Side-chain replacements in a nanobody directed at Vibrio acyl carrier protein

A glutamate near the start of a helix, just past an arginine-bearing loop, marks the site examined here on the acyl carrier protein of Vibrio. All structures and changes in binding come from computation, and none is measured.

Target: MNDSQVFQLIKDAMVELFELDPNDVVLDAHIVDDLELDSIDAVDLIVHLQRQTDIKIKPEEFKSVRRVEDIVAVVLSLVETAEA

Starting nanobody: QVQLVESGGGLVQAGGSLRLSCAASGRTSSSFNMGWFRQAPGKEREIVGAIVGLSDRTYYADSVRGRVTISRDYAQNTVYLQMNSLKPEDTAVYYCAAGNGALGGFVENFGKPLYWGQGTQVTVSS

Structure prediction before any mutation:
């Protein structure tokens, strides 16, 4: 998967799980300040993405997540490692 | 394997400017964060600044904020560090780094910088 495919996958998941406006889910959107999501929402997203991609996402990977782009970068790095 | 090669270091007088370059080659990824760290004698390596591969959003450490600018040339796989208003305290070996994951992990060096250059010396005289 490339960066566009990973971004779309995460955007679709966030829209579905949290009923977000698709136009609000942009790379630089702040998860807490802009999208009003919390730590419980982050867990829900991680579980959903792990089921969809069959990739394990370690808790320490999301400690540094602040914006949508961070989620995309974490998932993309794990996808690229698995495909290598 | 990714290779990073820094250039542009040297001796400069306080108040001067210097531009460092970091050319990347090998199996690069458009999603890599890229950035600059520095290490002064007797001190720990510290972040100077970084650029997010996905969005080109930049981060700068407080000690250099307002004095440095990071830019990227995707066609040449090169990242630049423009440093202005240099101080003797900026004297250090400057390292280019590249890695994956969230920007926060990269800048805090939580094992996210995967590749390092050999460094280029910057010396700022008073």
């Amino acid at each position: 998967m490339n960066d566009s495919q990973v971004f779309q996958l995460i955007k679709d998941a966030m829209v579905e799980l949290f009923e977000l406006d698709p136009n609000d889910v942009v790379l630089d959107a702040h998860i807490v300040d802009d999208l009003e999501l919390d730590s419980i929402d982050a867990v829900d997203l991680i579980v959903h993405l792990q089921r969809q991609t069959d990739i394990k996402i370690k808790p320490e990977e999301f400690k540094s997540v602040r914006r949508v782009e961070d989620i995309v970068a974490v998932v993309l790095s794990l996808v690229e490692t698995a495909e290598a | 394997q990714v290779q990073l090669v820094e250039s542009g270091g040297g001796l400069v007088q306080a108040g001067g400017s210097l531009r460092l370059s970091c050319a990347a080659s090998g199996r690069t990824s458009s999603s890599f964060n890229m950035g600059w760290f520095r290490q002064a004698p007797g001190k720990e390596r510290e972040i100077v600044g970084a650029i997010v591969g996905l969005s080109d959003r930049t981060y700068y450490a407080d000690s250099v904020r307002g004095r440095v600018t990071i830019s990227r040339d995707y066609a040449q796989n090169t990242v630049y560090l423009q440093m202005n208003s240099l101080k003797p305290e900026d004297t250090a070996v400057y390292y280019c780094a590249a890695g994956n994951g969230a920007l926060g992990g990269f800048v805090e060096n939580f094992g996210k910088p995967l590749y390092w250059g050999q460094g280029t010396q910057v010396t700022v005289s008073s």

Numbering is sequential along each chain and follows no antibody scheme. In the starting model, the binder's CDR1 lies by target Leu76 and Glu80, CDR2 surrounds target Glu69, and CDR3 reaches from target Ser64 to Ser77. Each variant is built on, and compared with, the incumbent, the best design so far. All replacements are in the binder.

1. There is reason to expect that changing serine 30 to alanine (CDR1) and alanine 102 to glycine (CDR3) makes binding much weaker. No reliable complex emerges. Ser30 only grazes target Asp3, whereas Ala102 rests on target Ser64, Val65 and Asp70. Losing its methyl group and loosening the loop is the likelier cause, though neither replacement is tested alone.

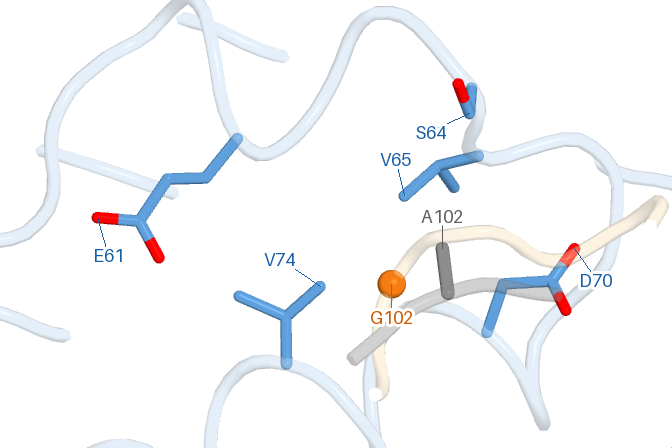
Alanine 102 to glycine near target Ser64, Val65 and Asp70, with the old side chain gray, the new one orange and target residues blue. Only one of the repeated predictions is pictured each time, with dashes for its possible hydrogen bonds; the text goes by what most predictions agree on, which may be fewer bonds.

2. In predicted binding, changing valine 52 to threonine (CDR2), asparagine 100 to leucine and alanine 102 to proline (both CDR3) is neither a gain nor a loss. Leu100 adds contact with target Glu80, Pro102 trades target Val65 for Val74, and Thr52, like valine, hardly meets target Glu69. Binder Arg57 gains a salt bridge to target Asp70, but binder Leu103 loses its backbone hydrogen bond there. These changes may cancel, and the starting design stays.

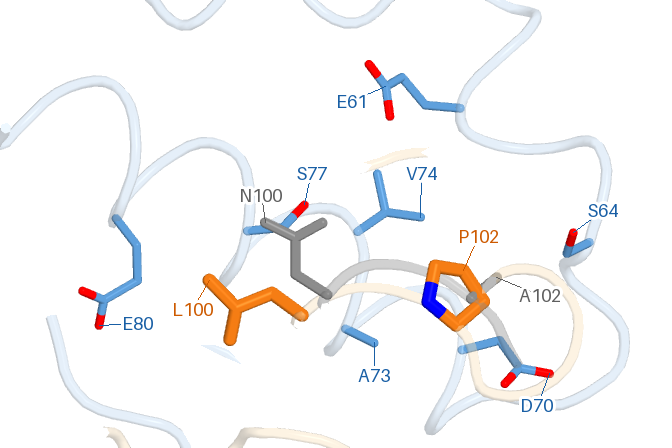
Alanine 102 to proline and asparagine 100 to leucine, with target Asp70, Val74, Ser77 and Glu80.

3. Changing phenylalanine 32 to tyrosine (CDR1), glycine 105 to alanine and lysine 112 to alanine (both CDR3) is predicted to strengthen binding, and this variant becomes the incumbent. The contacts do not explain the gain. Position 32 makes no lasting contact either way, position 105 loses its backbone hydrogen bond to target Ser64, and position 112 loses a faint contact with target Glu61.

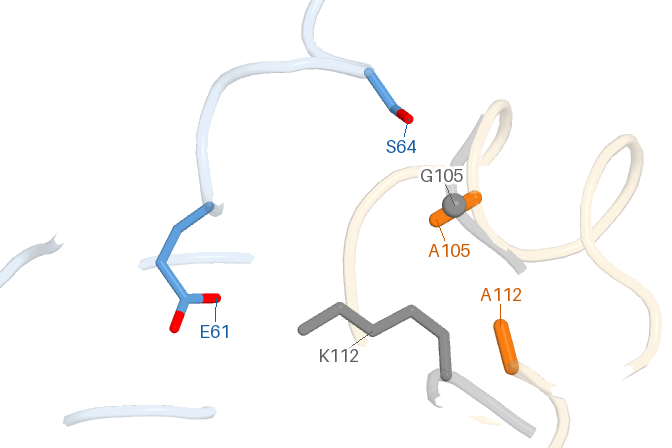
Glycine 105 to alanine and lysine 112 to alanine, with target Glu61 and Ser64.

4. Changing arginine 57 to tyrosine (CDR2) and leucine 103 to tyrosine (CDR3) is expected to make binding much weaker. The model finds no dependable placement. Arg57 forms a salt bridge with target Glu69 and lies against target Arg67 despite their like charges. Tyrosine cannot supply that bridge, which may matter more than the change at 103, where the bond to target Asp70 uses the backbone.

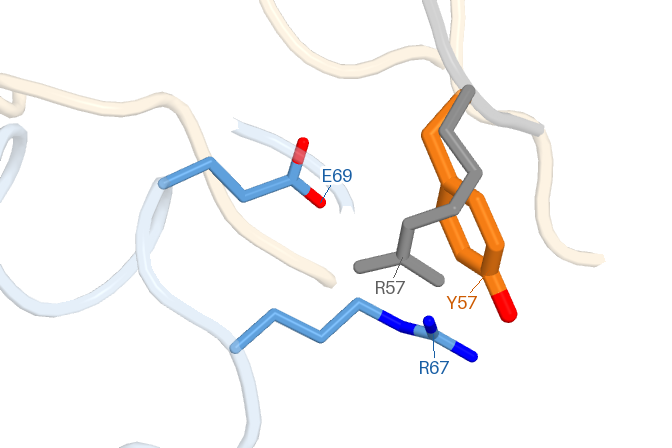
Arginine 57 to tyrosine, overlaid on the earlier design's pose, with target Arg67 and Glu69.

5. In computed binding, changing asparagine 100 to leucine, alanine 102 to proline and glycine 104 to leucine, all in CDR3, is an improvement, and all three are carried forward. Leu100 extends from target Ser77 to Leu76, Pro102 adds target Val74, and Leu104 lies against target Ser64 and Arg66, where glycine only brushes Ser64. Binder Ser31 and Tyr32 gain hydrogen bonds to target Asp3 and Glu80, respectively. Fuller nonpolar packing plausibly helps. Variant 2 shares Leu100 and Pro102 but differs elsewhere, so Leu104 cannot take sole credit.

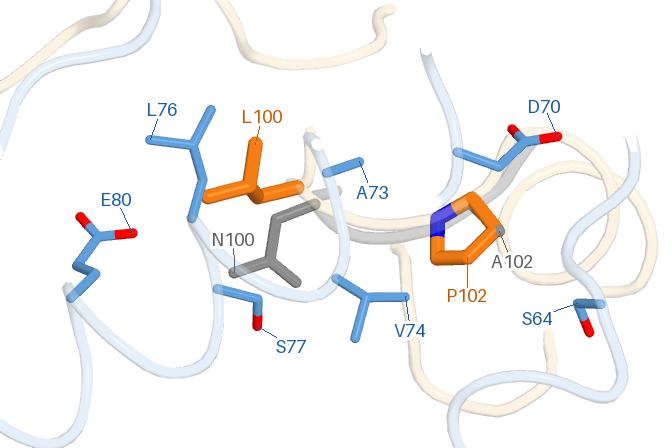
Alanine 102 to proline and asparagine 100 to leucine, with target Val74, Leu76 and Ser77.

6. Changing serine 55 to arginine (CDR2) and leucine 104 to phenylalanine is predicted to weaken binding sharply. No convincing complex forms. Ser55 hydrogen-bonds to target Glu69, and arginine, although opposite in charge to the glutamate, may be too long for that spot. The phenylalanine also alters the surface facing target Ser64 and Arg66.

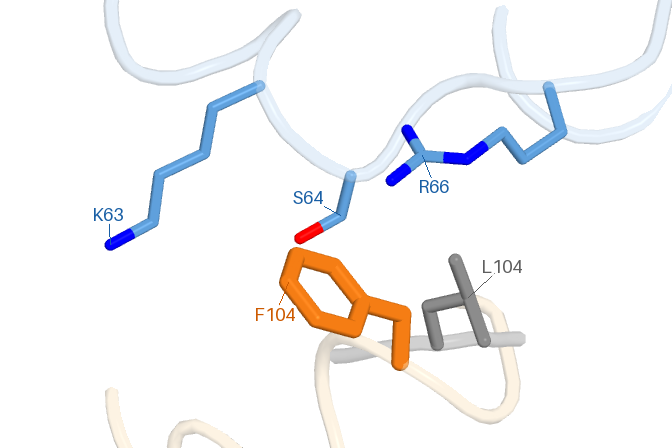
Leucine 104 to phenylalanine, overlaid on the earlier design's pose, with target Ser64 and Arg66.

7. There is reason to expect that changing glycine 101 to glutamate (CDR3) and leucine 103 to phenylalanine weakens binding. Position 101 still only skims target Ala73, and Phe103 keeps the backbone bond to target Asp70. Binder Leu54 shifts from target Ala73 and Leu76 toward Leu27. The contacts give no clear cause, although added negative charge may suit this acidic helix poorly.

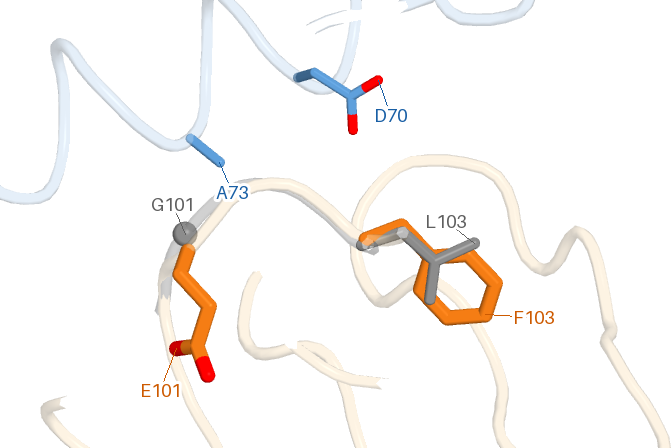
Leucine 103 to phenylalanine and glycine 101 to glutamate, with target Asp70 and Ala73.

8. In predicted binding, changing leucine 54 to methionine (CDR2), arginine 57 to leucine and leucine 104 to arginine is a large step backward. The binder has no credible placement. Leu54 normally nestles among target Asp3, Glu69, Val72, Ala73 and Leu76, and flexible methionine may fit less well. The salt bridge from position 57 is also removed, and Arg104 would put positive charge beside target Arg66.

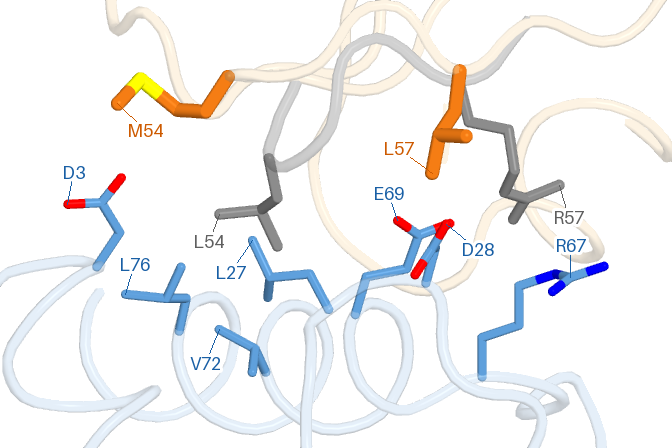
Arginine 57 to leucine and leucine 54 to methionine, overlaid on the earlier design's pose, with target Arg67, Glu69 and Val72.

9. Changing arginine 57 to glutamine, glycine 101 to aspartate and leucine 104 to alanine is computed to weaken binding greatly. The complex is left uncertain. Glutamine is polar but lacks the charge to pair with target Glu69, Asp101 brings another acid toward the acidic helix, and alanine probably falls short of target Arg66. Any of these could contribute.

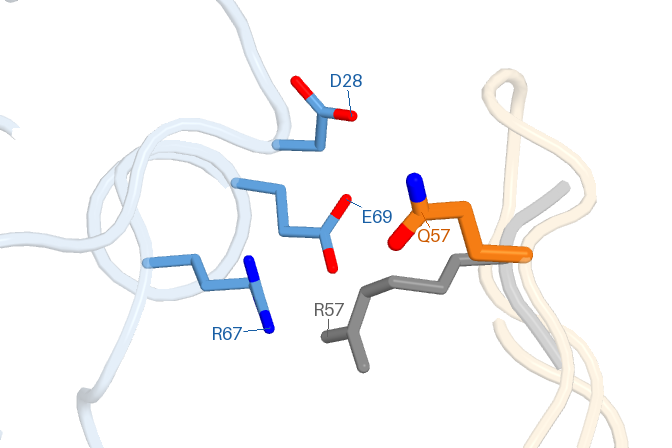
Arginine 57 to glutamine, overlaid on the earlier design's pose, with target Arg67 and Glu69.

10. Changing tyrosine 32 to threonine, serine 55 to phenylalanine and leucine 104 to proline is expected to make binding much weaker. No trustworthy arrangement results. Threonine is probably too short to reach target Glu80, phenylalanine has no hydroxyl for target Glu69, and proline restricts the backbone while offering less surface to target Arg66.

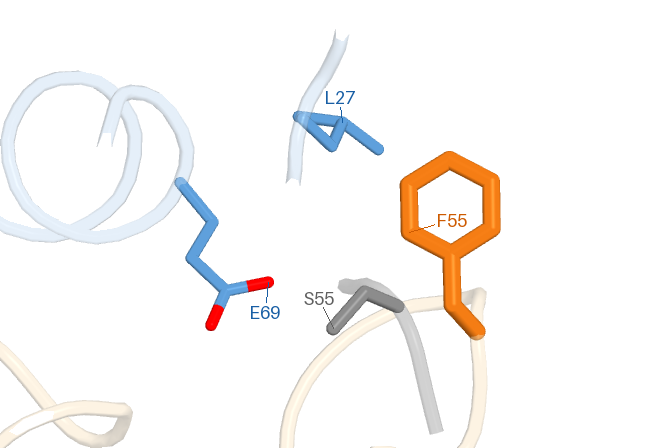
Serine 55 to phenylalanine, overlaid on the earlier design's pose, with target Leu27 and Glu69.

11. In modelled binding, changing leucine 54 to tyrosine, leucine 100 to histidine and leucine 104 to isoleucine is a major setback. The placement is unreliable. Tyrosine may crowd the patch around target Val72, histidine is a more polar partner for target Leu76, and isoleucine reshapes the side chain facing target Arg66.

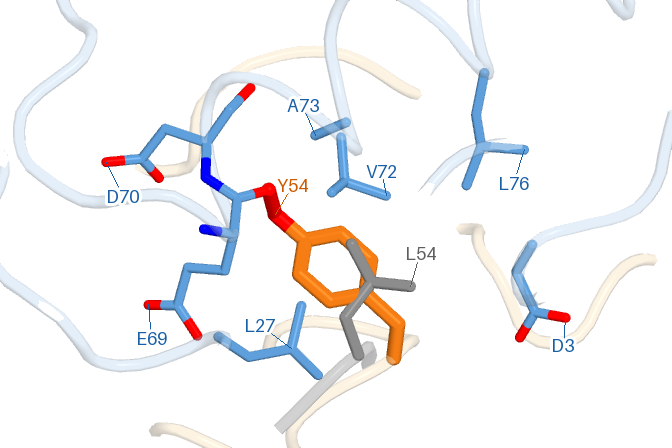
Leucine 54 to tyrosine, with target Asp3, Glu69, Val72 and Leu76.

12. Changing serine 31 to threonine (CDR1), tyrosine 32 to methionine and leucine 100 to isoleucine is predicted to weaken binding. Thr31 touches target Asp3 and Leu76 but lacks serine's hydrogen bond, and Met32 gives up the bond to target Glu80. Ile100 keeps target Ser77 yet loses Leu76, from which binder Leu54 also withdraws. Both polar and nonpolar losses may count.

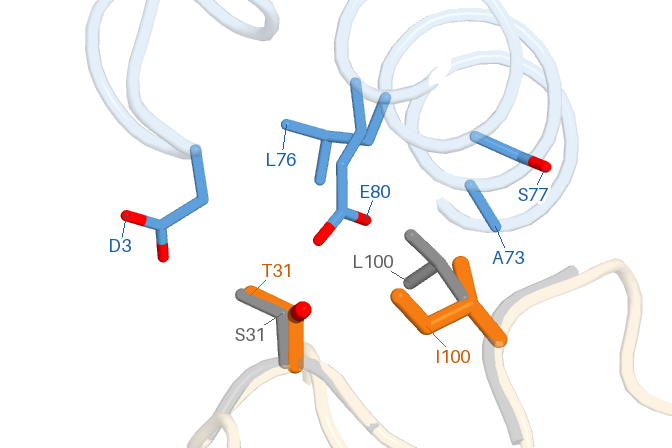
Leucine 100 to isoleucine and serine 31 to threonine, with target Asp3, Leu76 and Ser77.

13. There is reason to expect that changing serine 31 to glycine and leucine 104 to phenylalanine makes binding weaker. Binder Ser30 takes over the hydrogen bond to target Asp3. Phe104 keeps target Arg66 but leaves Ser64, and binder Leu100 loses target Leu76, so poorer packing may be responsible. Because a complex persists with Phe104, the collapse in variant 6 points more toward Arg55.

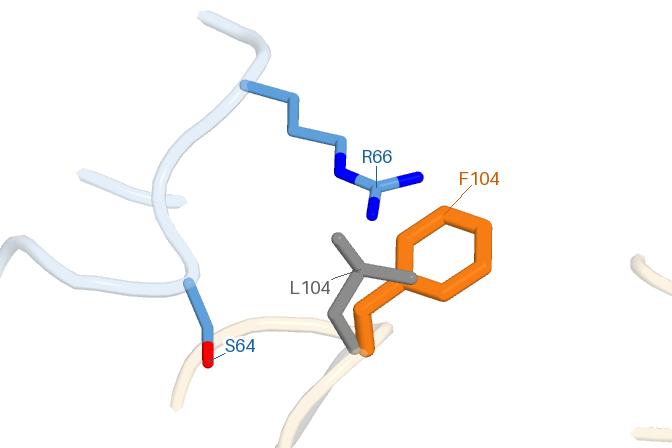
Leucine 104 to phenylalanine, with target Ser64 and Arg66.

14. In predicted binding, changing arginine 57 to glutamine, proline 102 to histidine and leucine 104 to tyrosine falls far behind the incumbent. The model settles on no clear complex. The salt bridge to target Glu69 is again removed, and histidine may be too bulky for the space proline fills among target Ser64, Asp70 and Val74. Tyr104 adds further bulk nearby.

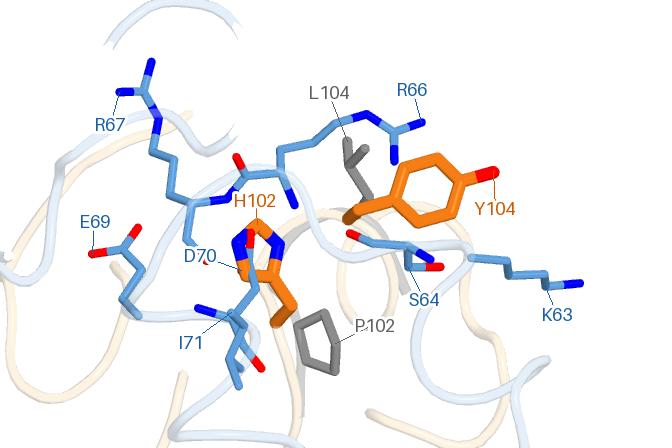
Proline 102 to histidine and leucine 104 to tyrosine, overlaid on the earlier design's pose, with target Ser64, Arg66 and Asp70.

15. Changing valine 52 to phenylalanine, leucine 54 to phenylalanine and arginine 57 to isoleucine is computed to weaken binding severely. No firm placement is found. All three incumbent residues contact target Glu69, and the replacements would crowd its carboxylate with nonpolar groups while removing its positive partner.

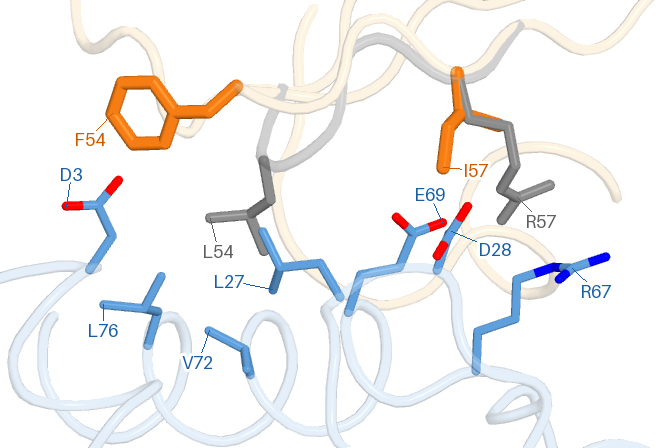
Leucine 54 to phenylalanine and arginine 57 to isoleucine, overlaid on the earlier design's pose, with target Arg67, Glu69 and Val72.

16. Changing glycine 101 to valine and phenylalanine 110 to glutamine (CDR3) is expected to make binding much stronger, and the variant becomes the incumbent. Val101, like glycine, only brushes target Ala73, and position 110 stays clear of the target. Binder Leu100 gains target Ala73, while binder Leu54 moves from target Ala73 and Leu76 to Leu27. That move also occurs in variant 7, so the contacts hardly explain the gain. An effect on the shape of CDR3 is possible.

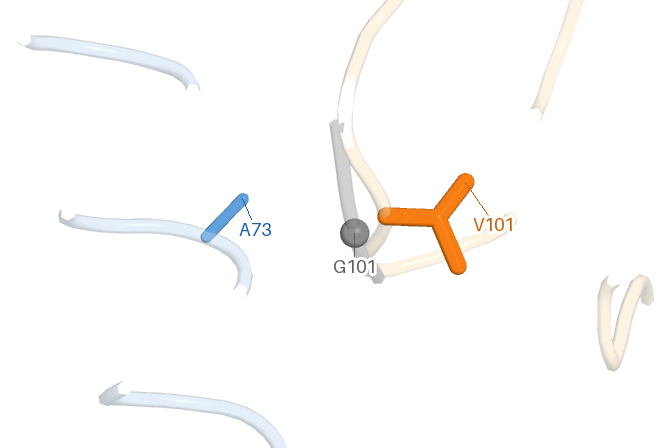
Glycine 101 to valine, with target Ala73.

17. In computed binding, changing leucine 100 to glutamine and leucine 104 to isoleucine is a step backward. Gln100 keeps target Leu76 and Ser77, loses Ala73, and hydrogen-bonds to Glu80 in place of binder Tyr32. Ile104 retains target Arg66 and adds Ser64, while binder Ser30 replaces Ser31 in bonding to target Asp3. The new hydrogen bonds largely substitute for old ones and may not repay the lost nonpolar packing.

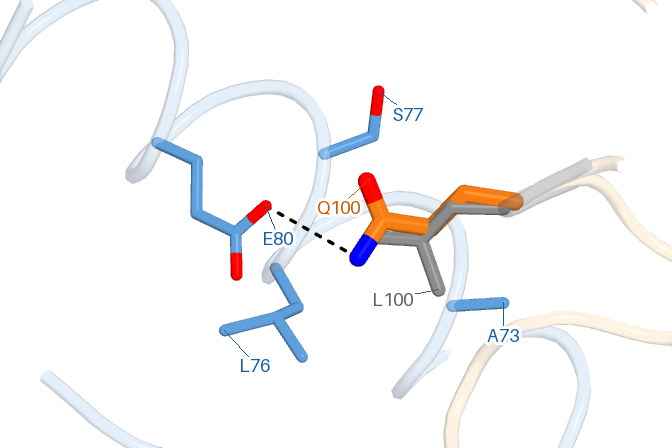
Leucine 100 to glutamine, with target Ala73, Leu76, Ser77 and Glu80.

18. Changing aspartate 56 to glycine (CDR2), leucine 103 to asparagine and leucine 104 to isoleucine is predicted to weaken binding greatly. No well-defined complex remains. Ile104 allows one in variant 17, so suspicion falls on the other replacements. Asp56 makes no lasting contact and Leu103 bonds to target Asp70 through its backbone, which suggests an indirect effect on loop shape.

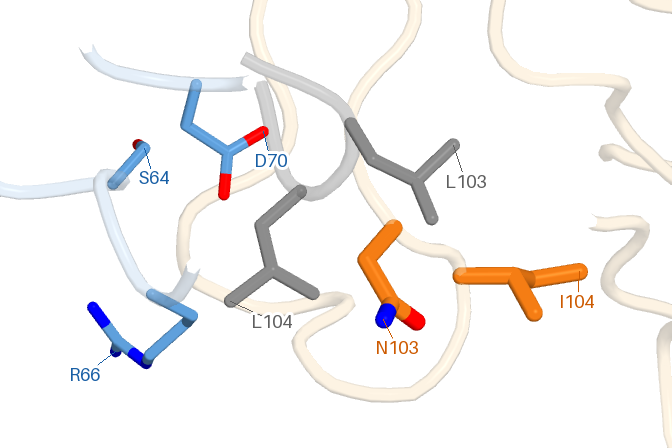
Leucine 103 to asparagine and leucine 104 to isoleucine, overlaid on the earlier design's pose, with target Ser64, Arg66 and Asp70.

The best design overall is variant 16, which also carries the replacements of variants 3 and 5. Its interface is modelled with confidence, and it is predicted to bind far more strongly than the starting nanobody.

Final nanobody: QVQLVESGGGLVQAGGSLRLSCAASGRTSSSYNMGWFRQAPGKEREIVGAIVGLSDRTYYADSVRGRVTISRDYAQNTVYLQMNSLKPEDTAVYYCAAGLVPLLAFVENQGAPLYWGQGTQVTVSS

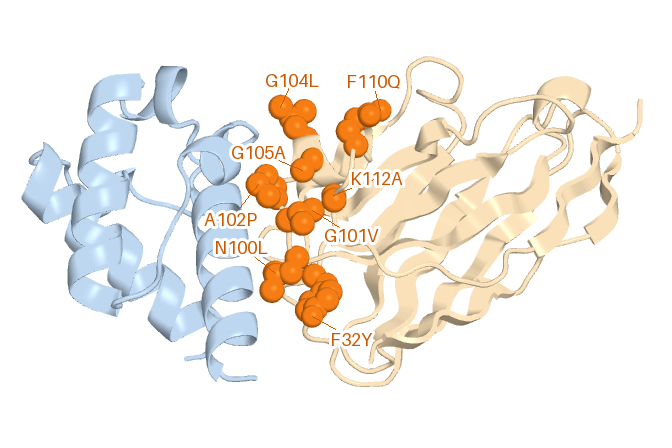
The whole final complex, with the target pale blue, the binder pale orange and side chains that differ from the start as orange spheres.

The predictions favor a binder whose CDR2 holds target Glu69 through a positive Arg57 and a small, hydroxyl-bearing Ser55, with Leu54 as a moderately sized nonpolar partner for target Leu27 and Val72. Every variant altering one of these three positions loses a reliable complex, though each carries other replacements too.

In CDR3, the predictions favor nonpolar side chains: Leu100 on target Ala73, Leu76 and Ser77, compact Pro102 by target Asp70 and Val74, and Leu104 against target Arg66, with the Leu103 backbone bonded to target Asp70. Binder Val101 and Gln110 are favored as a pair, for reasons that remain unclear. In CDR1, the hydroxyls of Ser31 and Tyr32 suit target Asp3 and Glu80. On the same evidence, the features to avoid are an uncharged residue at binder position 57, large side chains at 55, aromatic rings at 54 or 102, polar side chains at 100 and acids at 101.